# Changes to a minibinder against aminoalkylphosphonate N-acetyltransferase

Target, aminoalkylphosphonate N-acetyltransferase: MNSKVEIRKIQKQDLDFVYKAICELENEVLDFEIFEAIFNENISNPKNLYLIAENEIEALGFISFHTQNLLHHCGLVGEIQEFFIHEKYRGQGVGRLLINEIKDFAEENNLKSIEVTTNKKRVENVAKYESLGFTLSHNKFTIYK

Starting minibinder: SPYDRNAGISREELVRRIRVHAKLIDGFAGKNPALAKRFIEEFIRNYPGALLRLGITQAEIDELAAADGEEAARILREWAERLQ

Predicted structure:
């Protein structure tokens, strides 16, 4: 499996790959109609960057990146919302390719920061994100419904 | 209710959704049978009006509900072929 990996913007036809990936990641059947509506809205929003990594055969992973202006930053910041690499392709540098595209986008758009939140239970993600250049710097507090 | 929103979908759209679900259920059947079964249950919950309107019988829906993931994927692919 030495095919060249290409990064591109996600399109409508990528819905099935993304839906399967997120349902697997969450171990949950997400509402398909609501998921599709949100997917279509988010990929068409110019404040967002949704990227897919693929080779000649199949999709390997994707990343979703949302930007917003925040008062306390006096500027535009971005948050990685989903970051999925298919199990078969983990450890092969696909994630770094996707992150490099996010970094390029952030530089081009003068973002103040690139941020990501990871579930505390996924302790291995801390080392992964640090190797990609992130610093663990904040706590997230959640009221669950 | 979320179940009413799909009653009027086109034949083409229902066939697409059937094929998506068949592939998903097949993909989970071996590694995560519980998730495959939940996909079966959710599909049935979300499309009963459209399925009946387009010629799938309640008996066939009940057969799907009782199936494991491999059998369900086969049933759904057959429905997609019939309805296309």
């Amino acid at each position: 499996m030495n095919s060249k990996v290409e990064i591109r913007k996600i399109q409508k036809q990528d819905l099935d790959f993304v839906y399967k990936a997120i349902c697997e990641l969450e171990n949950e059947v997400l509402d398909f109609e609501i998921f599709e509506a949100i997917f279509n809205e988010n990929i068409s929003n110019p404040k967002n960057l949704y990227l897919i990594a693929e080779n000649e055969i199949e999709a390997l992973g994707f990343i979703s990146f949302h930007t917003q202006n925040l008062l306390h930053h006096c500027g535009l910041v971005g948050e990685i919302q989903e970051f999925f690499i298919h199990e078969k392709y983990r450890g092969q540098g696909v994630g770094r390719l996707l992150i490099n595209e996010i970094k390029d986008f952030a530089e081009e758009n003068n973002l103040k920061s690139i941020e990501v939140t990871t579930n505390k239970k996924r302790v291995e993600n801390v080392a992964k994100y640090e190797s990609l250049g992130f610093t663990l710097s904040h706590n997230k507090f959640t009221i669950y419904k | 209710s979320p179940y009413d929103r799909n009653a009027g979908i086109s034949r083409e759209e229902l066939v697409r959704r059937i094929r998506v679900h068949a592939k998903l259920i097949d993909g989970f059947a071996g590694k995560n049978p519980a998730l495959a079964k939940r996909f079966i249950e959710e599909f049935i919950r979300n499309y009963p009006g459209a399925l009946l309107r387009l010629g799938i019988t309640q008996a066939e829906i009940d057969e799907l509900a009782a199936a494991d993931g491999e059998e369900a994927a086969r049933i759904l692919r057959e429905w997609a072929e019939r309805l296309q």

All structures and binding outcomes here are computed predictions, not measurements.

## R5F/A50P/L52R

The binder's loop residue R5 forms salt bridges with target D31 and E33, while A50 and L52, in helix 2, make no steady contact. The candidate scores below the starting design, which remains the incumbent. Its placement is uncertain. Lost charge pairing or a helix strained by proline could be responsible.

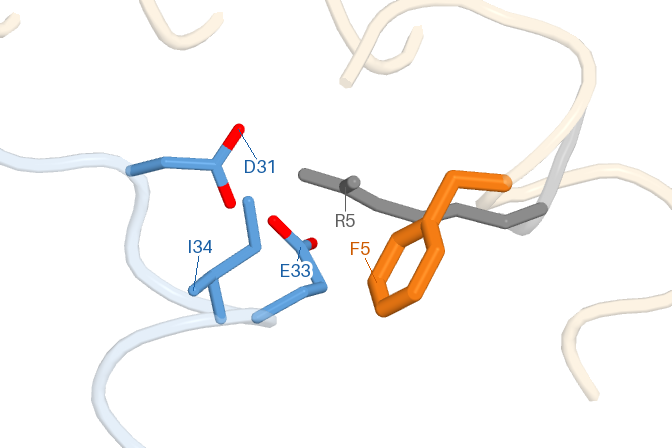
R5F near target D31, E33 and I34, with the old side chain gray, the new one orange and target residues blue. Throughout, dashed lines are the polar contacts of just the one model drawn; the description keeps to bonds found in a majority of the models.

## L24N/G27S/E42H

In binder helix 1, L24 rests against target Y19 and K20, and G27 has no steady partner. E42, in helix 2, lies against target V29. This candidate scores above the incumbent and replaces it. N24 stays against target K20, S27 hydrogen-bonds to that lysine, and H42 reaches target V29 and D31. Removing a negative charge near D31 may help, though no change is tested alone.

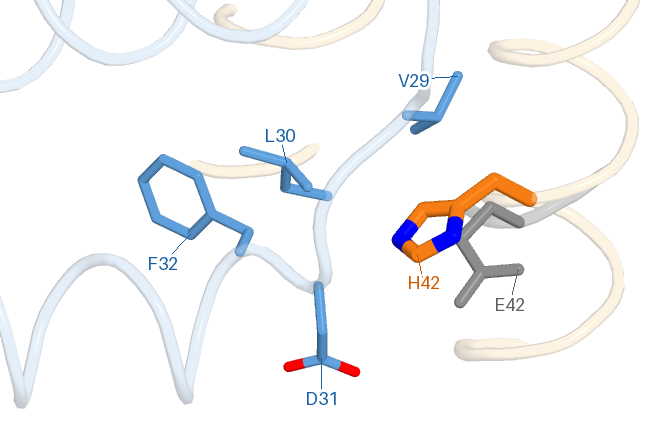
E42H beside target V29, L30, D31 and F32.

## R16H/L35V/R38S

Binder R16 pairs with target E36 and touches F32, L35 leans on target E28, and R38 hydrogen-bonds to target N27, including its backbone. The result falls far below the incumbent, with no reliable pose. All three replacements are shorter and may not reach their partners.

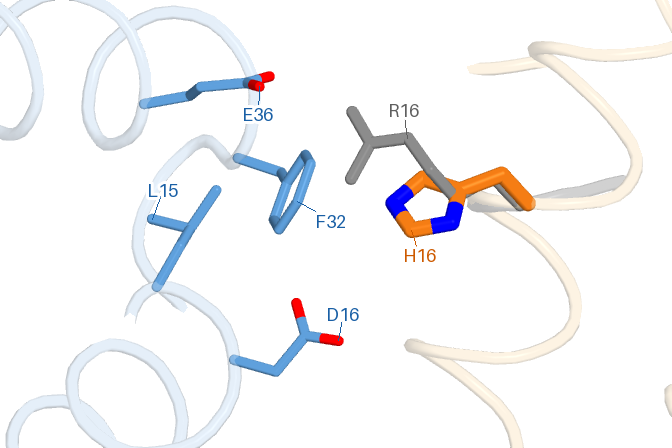
R16H, laid onto the earlier design's pose, with target L15, D16, F32 and E36.

## N32Q

N32, in the binder loop between helices 1 and 2, hydrogen-bonds to target N27. Glutamine scores far below the incumbent, and the binding mode becomes uncertain. The amide survives but sits one methylene farther out, suggesting that this bond needs exact reach.

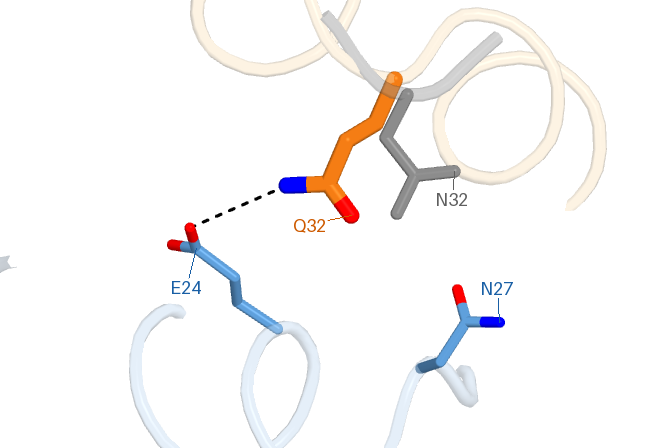
N32Q near target E24 and N27.

## N24Q/K31A/R38N

Binder N24 touches target K20, K31 forms a salt bridge with target E24, and R38 bonds to target N27. The candidate scores below the incumbent and cannot be placed reliably. Alanine cannot pair with a carboxylate and asparagine lacks arginine's reach, so either could contribute.

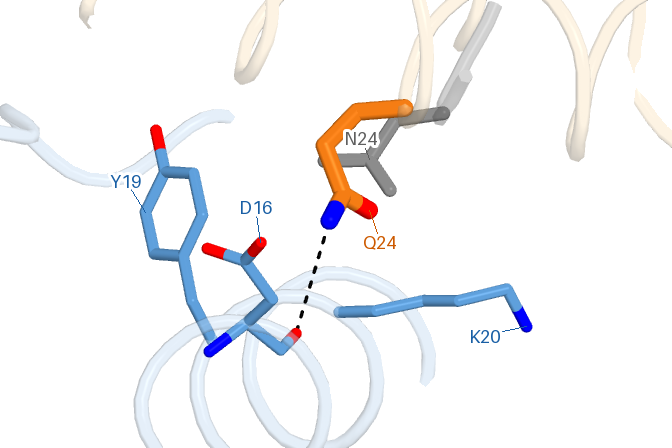
N24Q near target D16, Y19 and K20.

## R5K

Binder R5 bridges to target D31 and E33. Lysine scores level with the incumbent and is not adopted. It keeps the salt bridge to D31 and lies against E33, so a positive charge appears sufficient here.

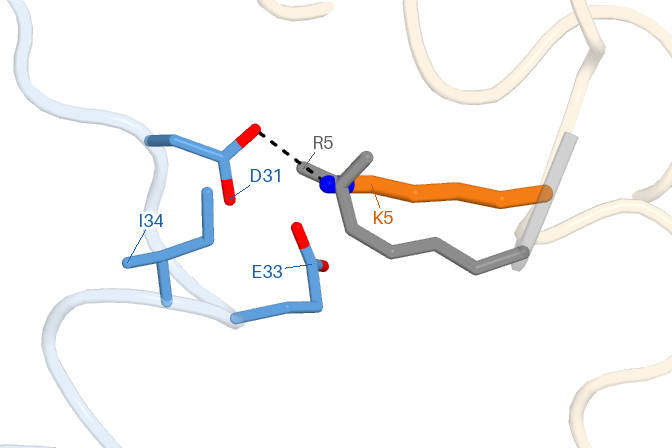
R5K with target D31, E33 and I34.

## V20K

V20, in binder helix 1, sits against target D16. The candidate lands far below the incumbent, without a dependable pose. Although lysine could in principle pair with aspartate, a long, charged chain probably fits poorly in a spot that also borders target F32.

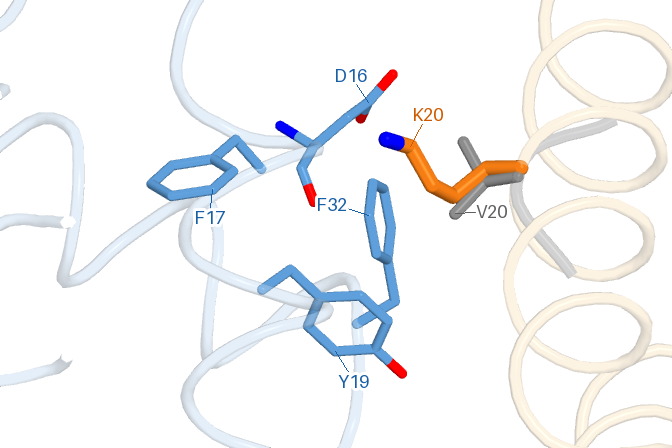
V20K, laid onto the earlier design's pose, with target D16, F17, Y19 and F32.

## R5F/R16K/E78S

Binder R5 pairs with target D31 and E33, and R16 with target E36 while touching F32. E78, in helix 4, has no steady contact. Together the changes score far below the incumbent and leave the placement unresolved. R5F again removes a charge facing acidic residues, but its share of the loss is unknown.

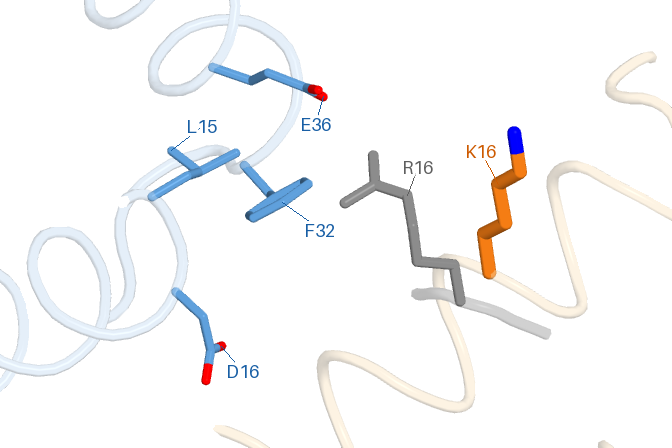
R16K near target L15, D16, F32 and E36.

## Y47F

Y47, in binder helix 2, only grazes target F32. Phenylalanine scores below the incumbent, with an uncertain pose. Only the hydroxyl is removed, so it seems to matter, although this faint contact does not explain why.

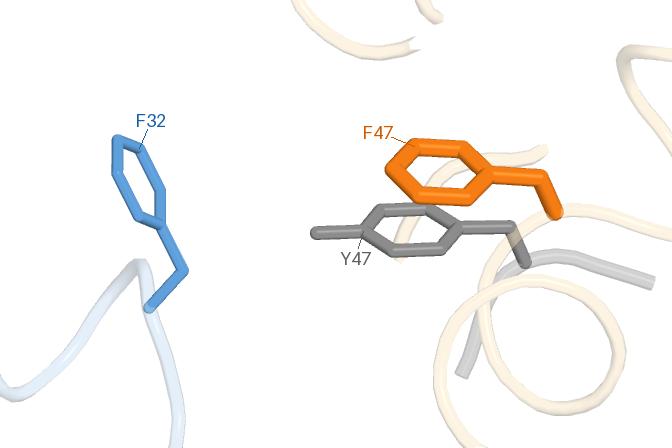
Y47F near target F32.

## F39M

F39, in binder helix 2, lies against target Y19, C23 and V29. Methionine scores above the incumbent and is carried forward. It keeps C23 and V29 but leaves Y19. Elsewhere, binder H21 gains a hydrogen bond to target E33 and binder K23 a salt bridge to target D16. Binder R5 loses its bridge to E33, while binder E13 moves away from the like-charged target E36. A flexible hydrophobic chain may let the helices settle more comfortably.

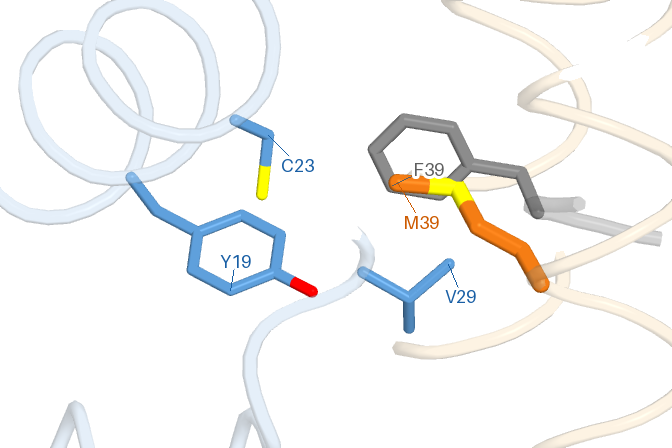
F39M with target Y19, C23 and V29.

## R38S

Binder R38, in helix 2, hydrogen-bonds to target N27 and its backbone. On its own, serine scores far below the incumbent. It merely brushes target V29, and the bonds to N27 are gone. Arginine's length and hydrogen-bond donors appear important, consistent with both earlier candidates that replaced it.

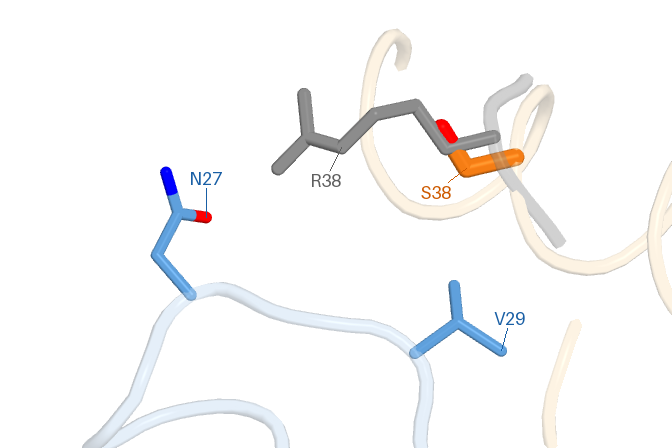
R38S near target N27 and V29.

## V15I

V15, in binder helix 1, makes no steady target contact. The candidate scores about even with the incumbent, which stays. Isoleucine finds no partner either, so the extra carbon seems to matter little.

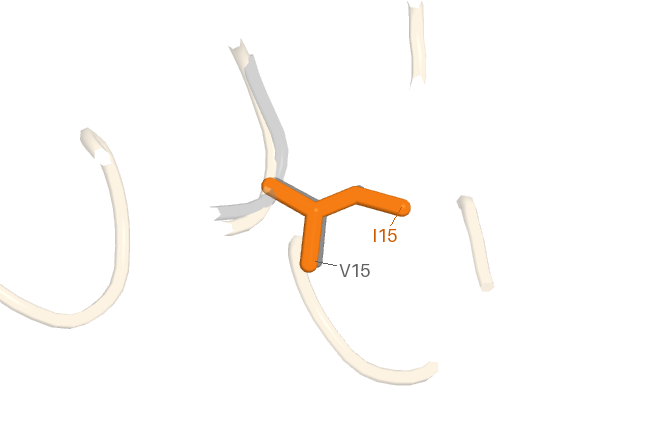
V15I, with no target residue close enough to draw.

## H21F/K23M/Y47R

Binder H21 and Y47 now both hydrogen-bond to target E33, and binder K23 pairs with target D16. This combination scores far below the incumbent, and no clear binding mode emerges. Phenylalanine and methionine cannot supply the old polar contacts, and arginine may be a poor substitute for tyrosine's shape.

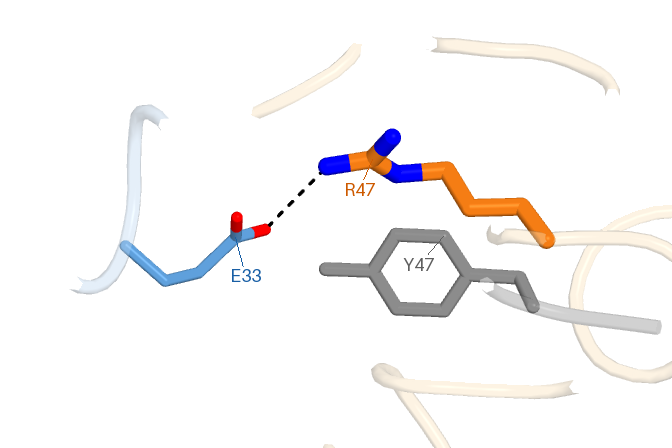
Y47R near target E33.

## L35Y

L35, in binder helix 2, rests on target E28. Tyrosine drops the candidate far below the incumbent and leaves its pose in doubt. The larger, rigid ring probably crowds the target loop that carries N27.

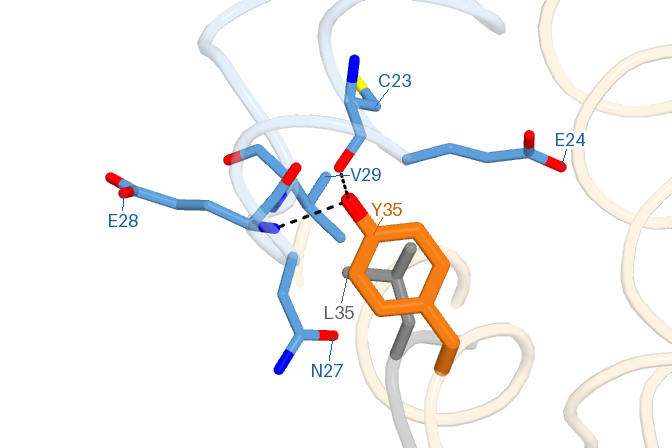
L35Y with target C23, E24, N27, E28 and V29.

## R17L/D26E/L54F

R17, in binder helix 1, lies against target E33, while binder D26 and L54 have no steady contacts. The candidate scores above the incumbent and takes over. L17 touches target F32 as well as E33, and binder E26 and F54 still lack partners. Binder N46 gains a hydrogen bond to target D31, while binder H21 loses its bond to E33. Leucine against the aromatic ring is a plausible benefit, but it is not isolated.

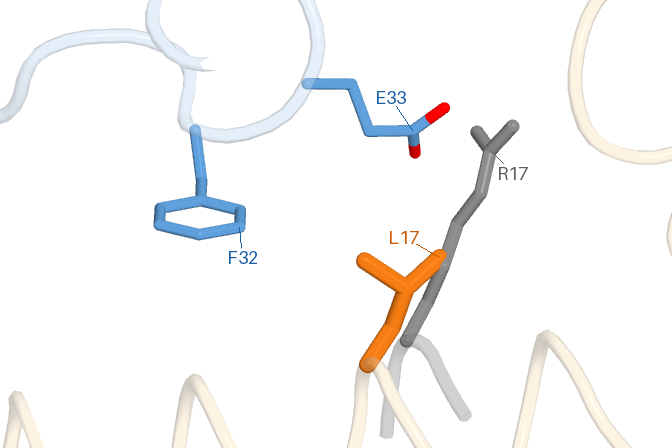
R17L beside target F32 and E33.

## S27E/R38L/M39I

Binder S27 now only skims target K20, R38 bonds to target N27, and M39 nestles against target C23 and V29. The outcome is far below the incumbent, with no trustworthy placement. Leucine's side chain cannot hydrogen-bond, and the earlier R38S result suggests that losing arginine could suffice. The other two changes cannot be judged separately.

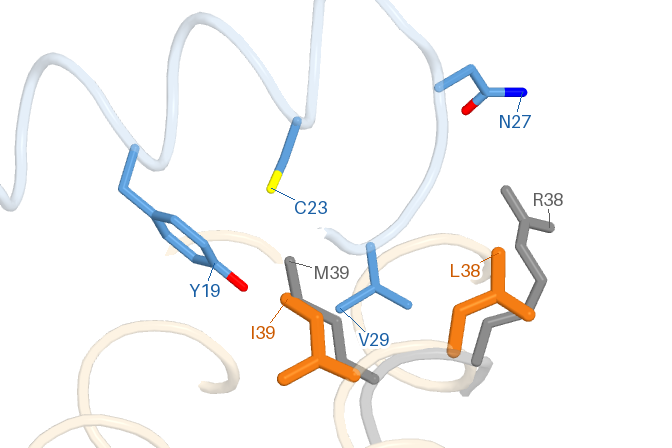
M39I and R38L with target Y19, C23, N27 and V29.

## N46S

N46, in binder helix 2, hydrogen-bonds to target D31. Serine scores on a par with the incumbent and is not kept. It makes only slight contact with D31, so that bond looks dispensable.

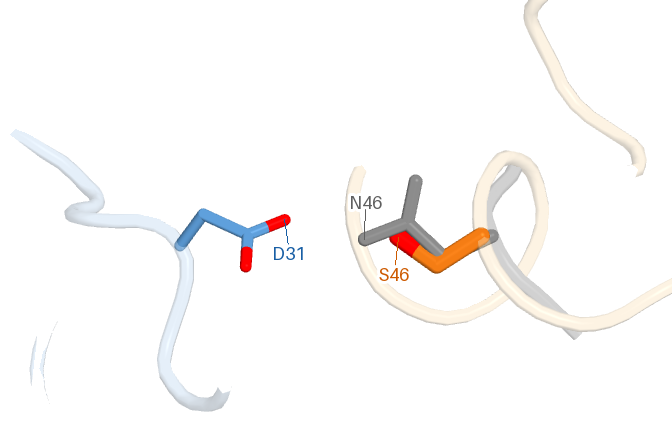
N46S near target D31.

## D4N

D4, in the binder's N-terminal loop, has no steady target contact. Asparagine scores above the incumbent and is retained. It has no steady contact either, though binder F28 now reaches target C23. Less negative charge may suit this acidic surface, but the contacts offer no direct explanation.

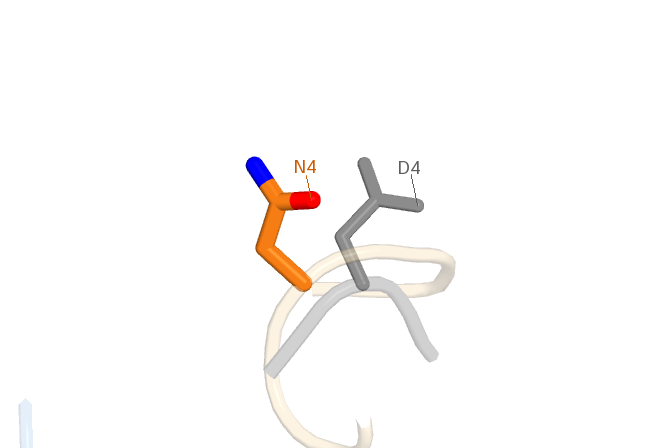
D4N, with no target residue near enough to show.

## Y3F

Y3, in the same binder loop, has no steady partner on the target. The candidate scores about the same as the incumbent, which is unchanged. Phenylalanine also lacks a partner, so this hydroxyl appears unimportant.

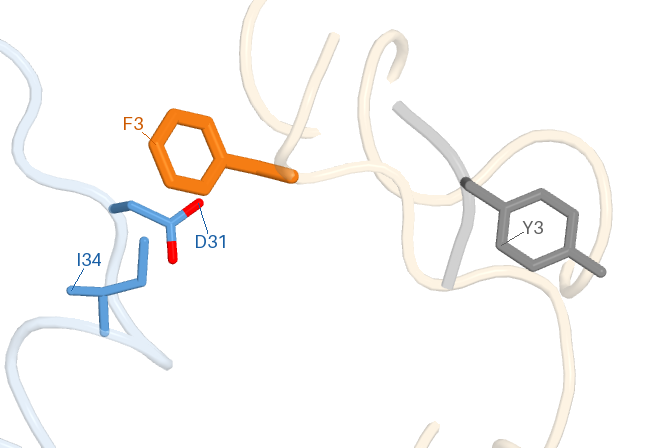
Y3F, with the old binder laid onto the new pose, near target D31 and I34.

## The final design

The best design carries D4N/R17L/L24N/D26E/G27S/F39M/E42H/L54F. It scores far above the start, and its interface is predicted with confidence.

Final sequence: SPYNRNAGISREELVRLIRVHAKNIESFAGKNPALAKRMIEHFIRNYPGALLRFGITQAEIDELAAADGEEAARILREWAERLQ

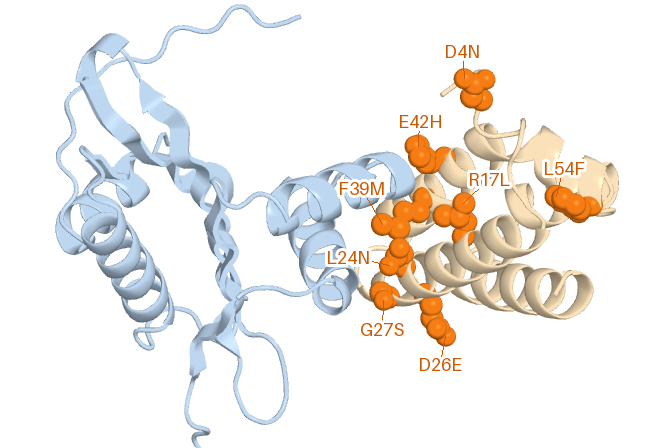
The final complex, with the target pale blue, the binder pale orange and side chains that differ from the start as orange spheres.

## What this target wants

The predictions favor precise hydrogen bonding to target N27, from asparagine at binder position 32 and arginine at 38. They also favor moderately sized hydrophobic side chains: binder L35 against target E28 and V29, flexible M39 against target C23 and V29, and L17 and V20 against target F32. Binder F28 covers target K20, C23 and E24, though it is never varied.

Around these, positive charges meet the target's acids. Arginine or lysine at binder position 5 pairs with target D31, and binder R16, K23 and K31 pair with target E36, D16 and E24 respectively, although those three are never changed alone. Binder H42 hydrogen-bonds to target D31, and the hydroxyl of binder Y47 to target E33.

The predictions argue against lengthening binder N32, shortening R38, placing lysine at 20 or tyrosine at 35, and removing the hydroxyl at 47. Conservative changes at binder positions 3, 15 and 46 make little predicted difference.